The target is a condensin complex subunit 1 C-terminal domain-containing protein from Streblomastix strix, with this sequence: MLECDGINKIFALFQQTEDEYKKNQAAVCIGRLFKSREIENRQMRSEIIAHLKTMINDPDEWNKNQSRFSLKFLAQNAVNRAEIEADGFVIPEQNAD

The starting binder is an antibody Fv: VH: QVQLKESGPGLVAPSQSLSITCTVSGFSLTKNIVNWVRQPPGKGLEWLGMIYDVGLAVYNSALKSRLSISKDNSKSQVFLKMNSLHTDDTARYYCARETKLIIDYWGQGTTLTVSS VL: DIQMTQSPASLSASVGETVTITCRASGNIDNMLAWYQQKQGKSPQLLVYYANNLADGVPSRFSGSGSGTQYSLKINSLQPEDFGSYYCQHSFKNPLTFGGGTKLEIK

Computed backbone of the complex, before any changes:
């Protein structure tokens, strides 16, 4: 698990890494860090939410569960929720497989 | 072709309310954010707020107590309402489309004069 | 809130000259900056987005640069149609804010 030390460092890692595992962990870490709070950085909010959405169909069980939880936590904030639910996106219910 | 057009009352007395309608074409309100911006005569641009495709509105904090942004997706219309008008609210009011965090298309604007 | 300080407030230049307009943000905006041109009596029009990308149809004599808190719009070889007002605007976080504007007058 990545250490959540400095939000800007985590986001830079997310943007720059070629390692899918590290990218996934960074996205989940940011999602958990901002539970119920607005991700004020509009680029970070857009990119993290988009990436978490791609993870919900990943065959890896950790990726599916952690991304779903992160999206649900983020969605407790109205601005984050508005971006998550764009284009009719619905967060999958737990254990849909 | 992307177009936005504002329509408003033109002249309003102080303490009254403003209602401006932005009618859009060439894009869908269900997939785009619309921003409101005003410009007092001879002055710069001031962001008023935005409305998300899902209908959530976010406002300039200095004006939040007096502003309301809403929309009707089926009519392709976005509405700006402002209460308790002051002469300082005299300005040209614009609606503008936002795509990928960029305000890319503006309406022609409509002038509001607040005067007794 | 992030404040945008734009300079100069006004600028006179001759056709063919190169001018630079600057914009400083009170905090890091990570290249989330746009430039707009507004001709007298008209709506603003997008020139540059994400600090250094030209919008479609904008002549290549316009260019944007900068990072962090410091940004510039450069206009090479000024043409008569370039006079008007120019505004920077950040989209890094709410509220979105504009610079105070630069009025460019052609001698």
């Amino acid at each position: 698990m990545l250490e959540c030390d400095g939000i800007n460092k985590i986001f830079a890692l997310f943007q720059q890494t070629e390692d899918e595992y590290k990218k996934n962990q960074a996205a989940v870490c940011i999602g958990r860090l901002f539970k119920s709070r607005e991700i004020e950085n509009r680029q970070m909010r857009s990119e993290i939410i988009a990436h978490l959405k791609t993870m919900i169909n990943d065959p890896d069980e950790w990726n599916k569960n952690q991304s779903r939880f992160s999206l649900k936590f983020l969605a407790q904030n109205a601005v984050n929720r508005a971006e998550i639910e764009a284009d009719g996106f619905v967060i999958p219910e737990q254990n849909a497989d | 072709q992307v177009q936005l057009k504002e329509s408003g009352p033109g002249l309003v007395a102080p303490s009254q309310s403003l209602s401006i309608t932005c009618t859009v074409s060439g894009f869908s309100l269900t997939k785009n954010i619309v921003n409101w911006v005003r410009q007092p005569p001879g002055k710069g641009l001031e962001w008023l707020g935005m409305i998300y495709d899902v209908g959530l509105a976010v406002y300039n904090s200095a004006l939040k107590s007096r502003l309301s942004i809403s929309k009707d997706n089926s009519k392709s219309q976005v509405f700006l309402k402002m209460n308790s008008l002051h002469t300082d609210d005299t300005a040209r009011y614009y609606c503008a489309r936002e795509t990928k965090l960029i305000i890319d298309y503006w309406g022609q604007g409509t002038t509001l004069t607040v005067s007794s | 809130d992030i404040q945008m300080t734009q300079s100069p407030a006004s600028l006179s230049a001759s056709v063919g000259e190169t001018v630079t307009i600057t914009c400083r943000a009170s905090g890091n905006i990570d290249n989330m900056l746009a430039w707009y041109q507004q001709k007298q009596g008209k709506s603003p029009q997008l020139l540059v987005y994400y600090a250094n990308n030209l919008a479609d149809g904008v002549p290549s004599r316009f260019s944007g640069s900068g990072s962090g808190t410091q940004y510039s719009l450069k206009i090479n070889s000024l043409q008569p149609e370039d006079f008007g007002s120019y505004y920077c605007q950040h989209s890094f976080k709410n509220p979105l804010t504009f610079g105070g504007g630069t009025k460019l007058e052609i001698k």

The site runs from a target loop bearing E38, E40 and N41 into helical R42, Q43 and R45, and takes in a second, mostly helical stretch from A78 to D87. The heavy-chain CDR-H2 loop lies against that second stretch, while CDR-H3 and the light-chain CDR-L3 gather around R42. Residues are numbered sequentially along each chain, not by an antibody scheme. All the structures and binding changes here are computational predictions rather than observations. Each step is compared with the baseline, the best design up to that point.

The first step, light-chain M32Q+K93S, is predicted to leave binding about the same. M32 rests against target Q43, and glutamine keeps that contact while adding hydrogen bonds to N41 and Q43. Meanwhile, the short serine gives up the lysine's packing on target E40. A gain and a loss may be cancelling, and the baseline stays.

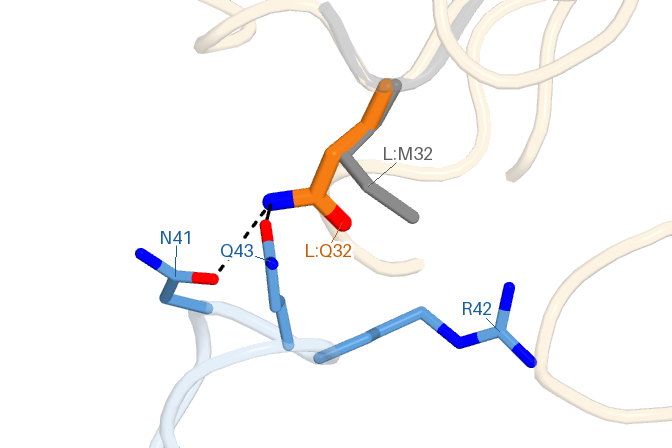
Light-chain M32Q beside target N41, R42 and Q43, with the old side chain in gray, the new one in orange and target residues in blue. Here and below, any dashes link polar atoms that lie close in one sampled model; the text follows the consensus of the predictions, so the two can differ.

Heavy-chain E98Y + light-chain S91G is predicted to destabilize the complex severely. E98 forms a salt bridge with target R42, and S91 hydrogen-bonds to the same arginine through its backbone. The variant has no reliable modelled pose, but tyrosine cannot supply a negative charge, so the missing salt bridge is a reasonable suspect.

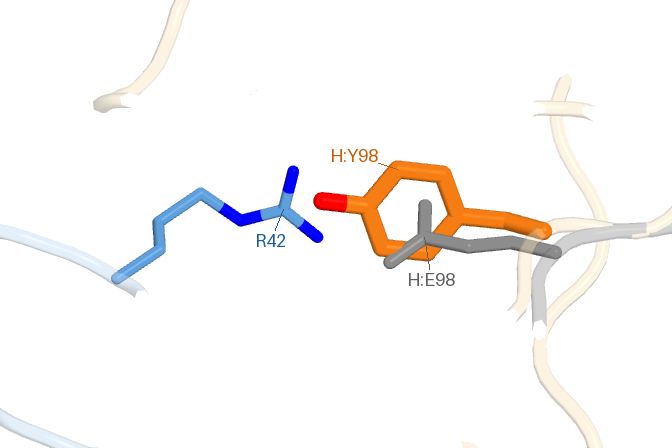
Heavy-chain E98Y near target R42, with the variant laid onto the baseline pose.

With heavy-chain L101Y + light-chain S91A, the model predicts diminished binding. Tyrosine keeps the leucine's contact with target R42 and reaches S46 with a hydrogen bond, while alanine preserves the backbone bond to R42. Elsewhere, though, heavy-chain Y52 loses its bond to target E83 and heavy-chain D53 slips off A86. The bulkier ring may shift how the antibody sits.

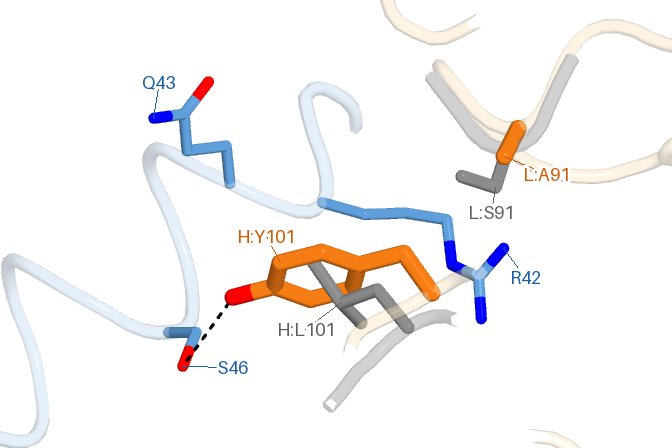
Heavy-chain L101Y and light-chain S91A with target R42, Q43 and S46.

Heavy-chain D53S + light-chain S91G is predicted to boost binding. D53 touches target A86 but puts a negative charge near target D87. Serine only grazes A86 and removes that likely repulsion. Glycine retains the backbone bond to R42, and the pair comes out ahead even though heavy-chain Y52 loses its bond to E83. Both substitutions enter the baseline. Since S91G is tolerated here, E98Y looks the likelier cause of the earlier collapse.

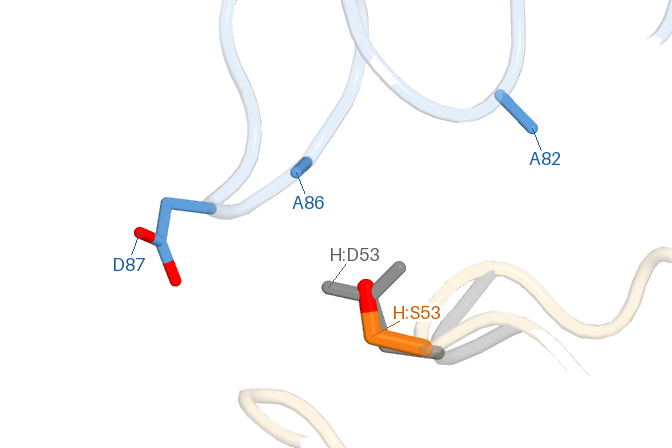
Heavy-chain D53S with target A82, A86 and D87.

Next comes heavy-chain E98R+L101R, which is predicted to diminish binding drastically. In the baseline, E98 pairs with target R42 and L101 lies against R42 and Q43. No trustworthy pose emerges for the variant, but replacing an acid and a hydrophobic residue with two positive charges beside an arginine would be expected to repel it.

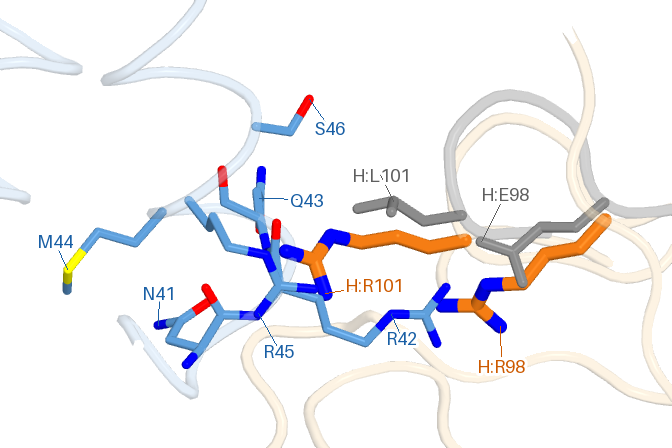
Heavy-chain E98R and L101R overlaid on the baseline pose, alongside target residues N41 through S46.

A less stable complex is predicted for heavy-chain S53I+V58I. Before and after, position 53 only brushes target A86 and position 58 only brushes V79. The larger hydrophobic side chains find no extra packing, and the contacts do not explain the decline.

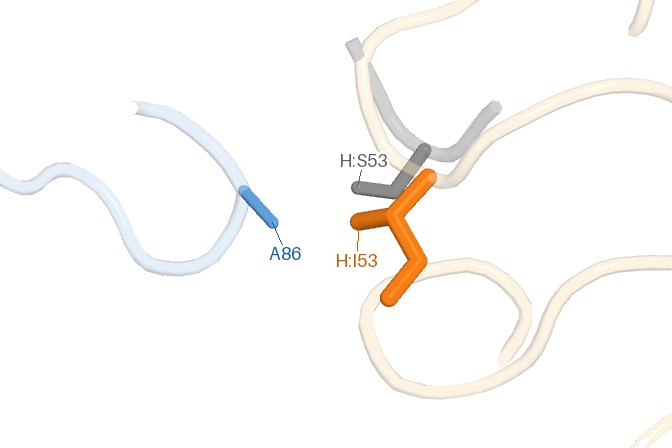
Heavy-chain S53I next to target A86.

Heavy-chain L101N + light-chain K93S is predicted to weaken binding sharply. Asparagine still touches target R42 and adds hydrogen bonds to its backbone and to S46, but it loses the leucine's packing on Q43. Serine again lets go of target E40. Burying a polar group means stripping away its water, so the new bonds may not repay the nonpolar contact lost at both positions.

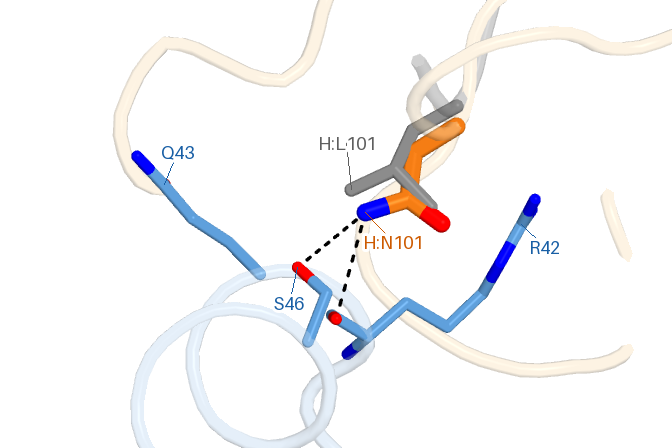
Heavy-chain L101N with target R42, Q43 and S46.

For heavy-chain L101A + light-chain L96A, the prediction is a strongly destabilized complex. Both leucines press against target R42, and L101 also covers Q43. The model cannot place the variant with confidence. An arginine has a long hydrocarbon stem beneath its charge, and two alanines are probably too small to enclose it.

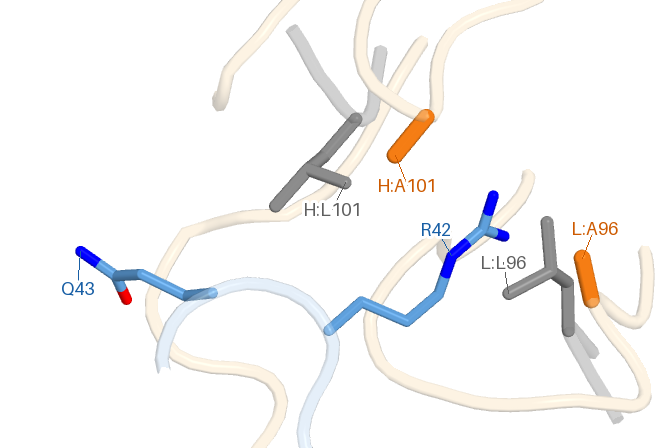
Heavy-chain L101A and light-chain L96A with target R42 and Q43.

Light-chain F92N+N94K brings a steep drop in predicted binding. F92 leans on target N41 and makes a backbone-to-backbone hydrogen bond with R42, while N94 sits just within reach of E38 and R42. Without a dependable pose, the cause is uncertain: losing the ring could loosen the loop's hold, and the lysine could place a positive charge too near R42.

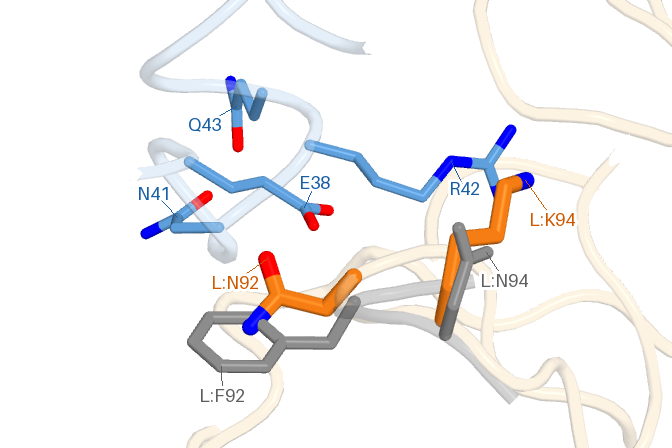
Light-chain F92N and N94K superimposed on the baseline pose, near target E38, N41, R42 and Q43.

Heavy-chain I102T + light-chain N94F is predicted to stabilize the complex. Where asparagine hardly reached target R42, phenylalanine packs against it, and aromatic rings generally make good partners for arginine. Heavy-chain Y52 also regains its bond to target E83. Position 102 has no consistent target contact as either residue, so the ring is the more visible explanation, though an indirect effect of the threonine is possible. Both carry forward.

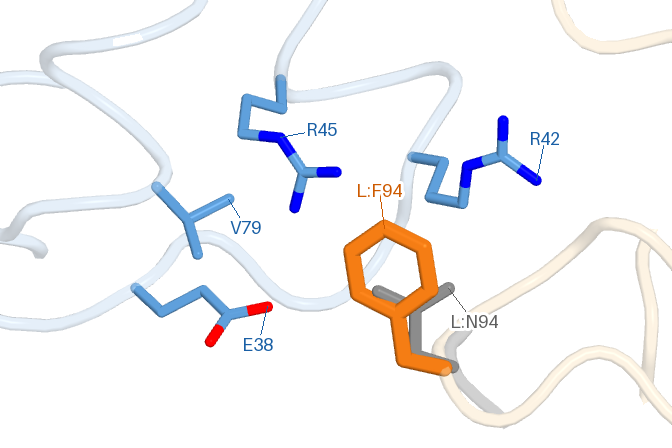
Light-chain N94F among target E38, R42, R45 and V79.

The model expects heavy-chain Y52W + light-chain G91N to diminish binding greatly. Y52 hydrogen-bonds to target R45 and E83 while packing on V79, A82 and E83. Tryptophan holds only the V79 and A82 contacts. At position 91, the backbone bond to R42 disappears, perhaps because asparagine crowds a spot where glycine, alanine and serine all kept it. A new bond from heavy-chain S53 to the target A86 backbone does not compensate.

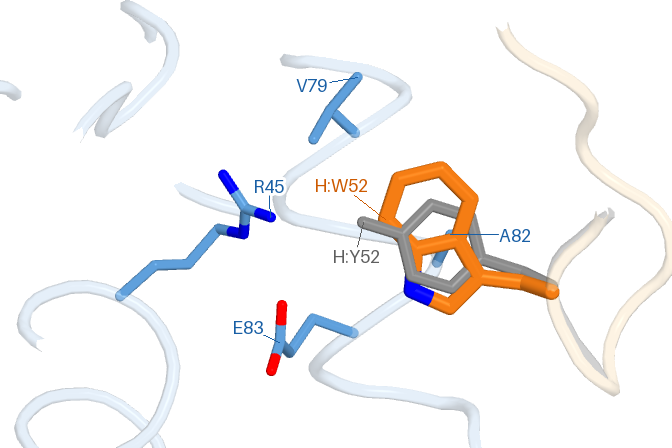
Heavy-chain Y52W with target R45, V79, A82 and E83.

Heavy-chain V54T + light-chain M32Q gives a predicted boost in binding. Threonine has nearly the shape of valine and keeps its packing on target A82 and E85, with a hydroxyl that may better suit this acidic edge. Glutamine stays against target Q43 and adds a hydrogen bond to N41. M32Q made no net difference alongside K93S, so either keeping the lysine or adding the threonine could matter here. This pair joins the baseline.

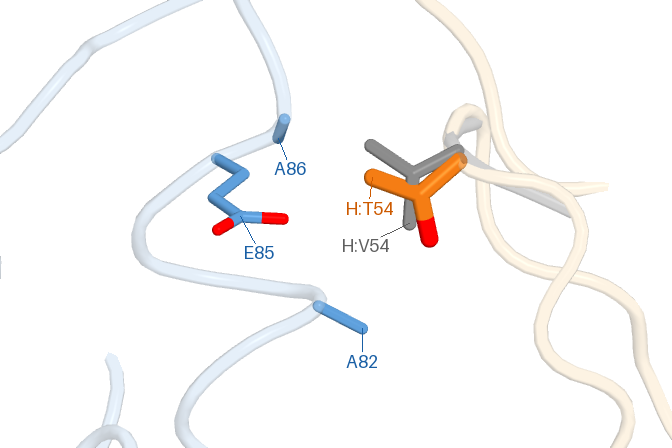
Heavy-chain V54T with target A82, E85 and A86.

Heavy-chain L101E + light-chain Q32S is predicted to destabilize the complex. An acid near target R42 sounds attractive, but the glutamate merely packs there, forming no salt bridge and losing the Q43 contact. Serine appears too short to replace the glutamine's bond to N41 or its packing on Q43. Light-chain G91 also loses its backbone bond to R42.

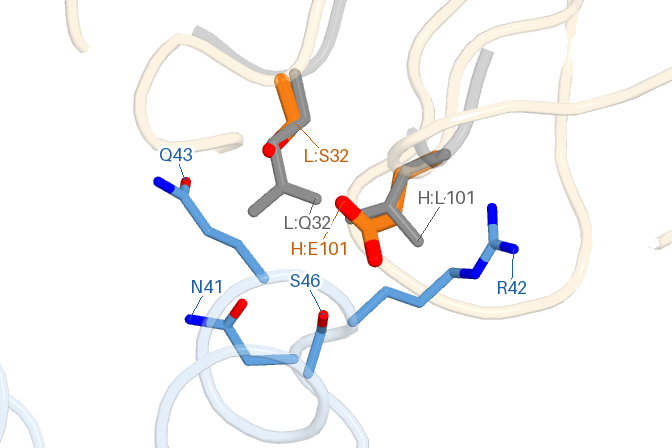
Heavy-chain L101E and light-chain Q32S with target N41, R42, Q43 and S46.

Predicted binding diminishes with heavy-chain Y52H+L56T. Histidine still touches target A82 and E83 but lacks the tyrosine's hydrogen bonds and its contact with V79. L56 spans target A78, V79 and A82, whereas threonine reaches only A82. Both substitutions leave less of this hydrophobic helix face covered, which plausibly contributes to the loss.

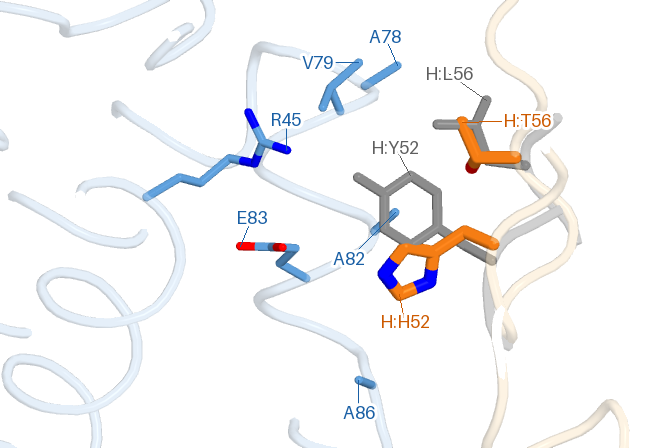
Heavy-chain Y52H and L56T with target R45, A78, V79, A82, E83 and A86.

Heavy-chain S53T + light-chain F94Y leaves the predicted stability essentially unchanged. Threonine gains a hydrogen bond to the backbone of target A86, while heavy-chain Y52 loses its bond to E83. Tyrosine packs on R42 as phenylalanine does, suggesting that either ring can serve. The baseline is kept.

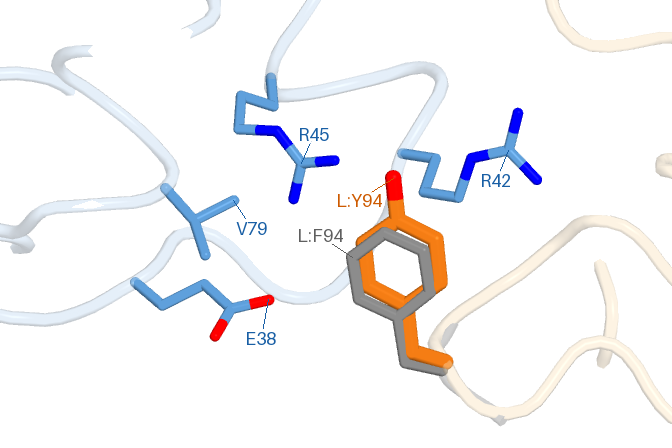
Light-chain F94Y with target E38, R42, R45 and V79.

Heavy-chain Y52F + light-chain Q32N is predicted to diminish binding. Phenylalanine keeps the ring on target V79 and A82, but without the hydroxyl it bonds to neither R45 nor E83. The shorter asparagine trades the glutamine's N41 bond and Q43 packing for a bond to Q43, which light-chain Y50 now also packs against and bonds with. Every replacement for Y52 has lost the same hydrogen bonds, which points to the hydroxyl, although each came with a second substitution.

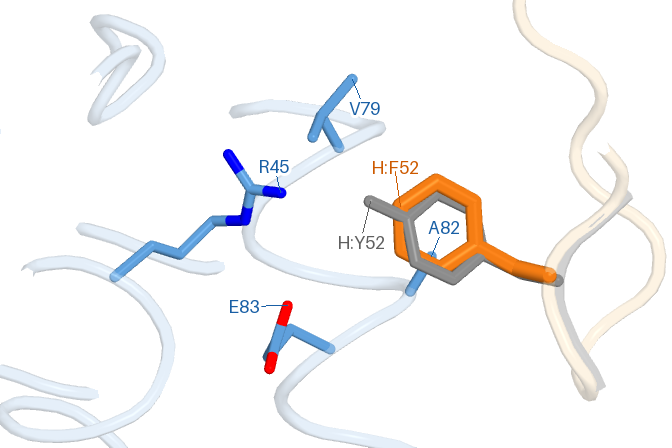
Heavy-chain Y52F with target R45, V79, A82 and E83.

With light-chain D30T+F92I, predicted binding holds roughly steady. D30 scarcely meets the target, whereas threonine hydrogen-bonds to Q43 through both backbone and side chain. Isoleucine keeps the N41 packing and the backbone bond to R42, and also touches Q43. In exchange, light-chain Q32 loses its bond to target N41 and light-chain K93 leaves E40. The contacts seem redistributed, and neither substitution is adopted.

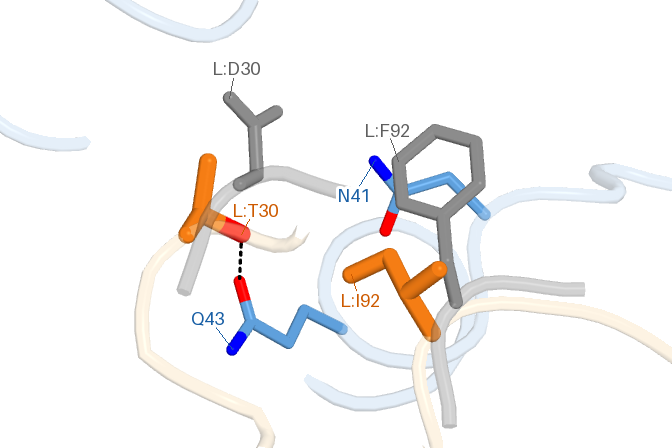
Light-chain D30T and F92I with target N41 and Q43.

Heavy-chain T54K+L56A is predicted to destabilize the complex substantially. Lysine leaves the threonine's seat on target A82 and E85 for A86, forming no salt bridge despite the nearby acids. Alanine gives up nearly all of the leucine's contact with A78, V79 and A82. Heavy-chain Y52 also comes off target V79 and light-chain Q32 off Q43, suggesting that the disturbance spreads across the interface.

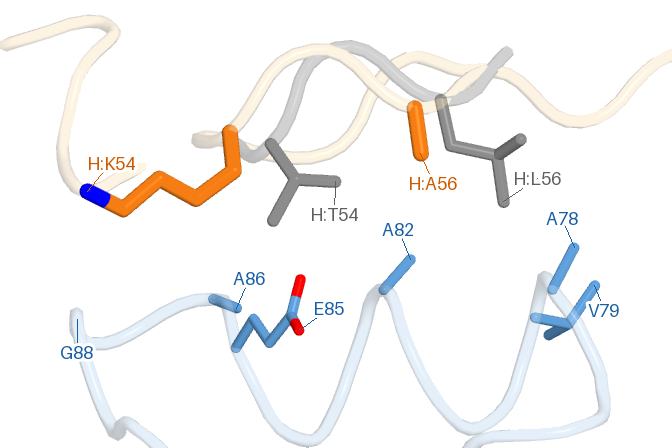
Heavy-chain T54K and L56A with target A78, V79, A82, E85, A86 and G88.

The best design overall carries heavy-chain D53S+V54T+I102T and light-chain M32Q+S91G+N94F. It has a confidently modelled interface and is predicted to bind far better than the starting antibody.

Its sequence is: VH: QVQLKESGPGLVAPSQSLSITCTVSGFSLTKNIVNWVRQPPGKGLEWLGMIYSTGLAVYNSALKSRLSISKDNSKSQVFLKMNSLHTDDTARYYCARETKLTIDYWGQGTTLTVSS VL: DIQMTQSPASLSASVGETVTITCRASGNIDNQLAWYQQKQGKSPQLLVYYANNLADGVPSRFSGSGSGTQYSLKINSLQPEDFGSYYCQHGFKFPLTFGGGTKLEIK

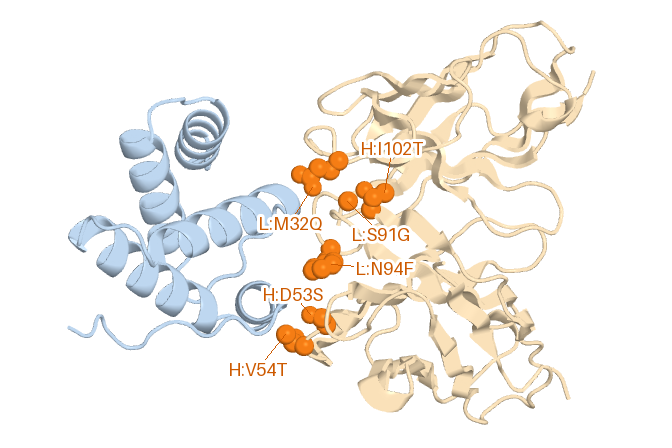
The final complex, with the target in pale blue, the binder in pale orange and the side chains that differ from the start as orange spheres.

The predictions favor a binder that encloses target R42. That means an acid at heavy-chain 98 for the salt bridge, leucines at heavy-chain 101 and light-chain 96, and an aromatic ring at light-chain 94. Backbone bonds from light-chain 91 and 92 complete the pocket, with a small residue at 91 and a sizeable hydrophobic one at 92. Alongside, light-chain Q32 suits target N41 and Q43, and light-chain K93 keeps contact with E40.

On the second stretch, the predictions favor tyrosine at heavy-chain 52 to bond with target R45 and E83, and leucine at heavy-chain 56 to cover A78, V79 and A82. Small, neutral, polar residues fit heavy-chain 53 and 54.

Because the substitutions came in pairs, these preferences are inferences. They argue against positive charge near target R42, negative charge near D87, shrinking the interface leucines, and trading snug hydrophobic packing for extra hydrogen bonds.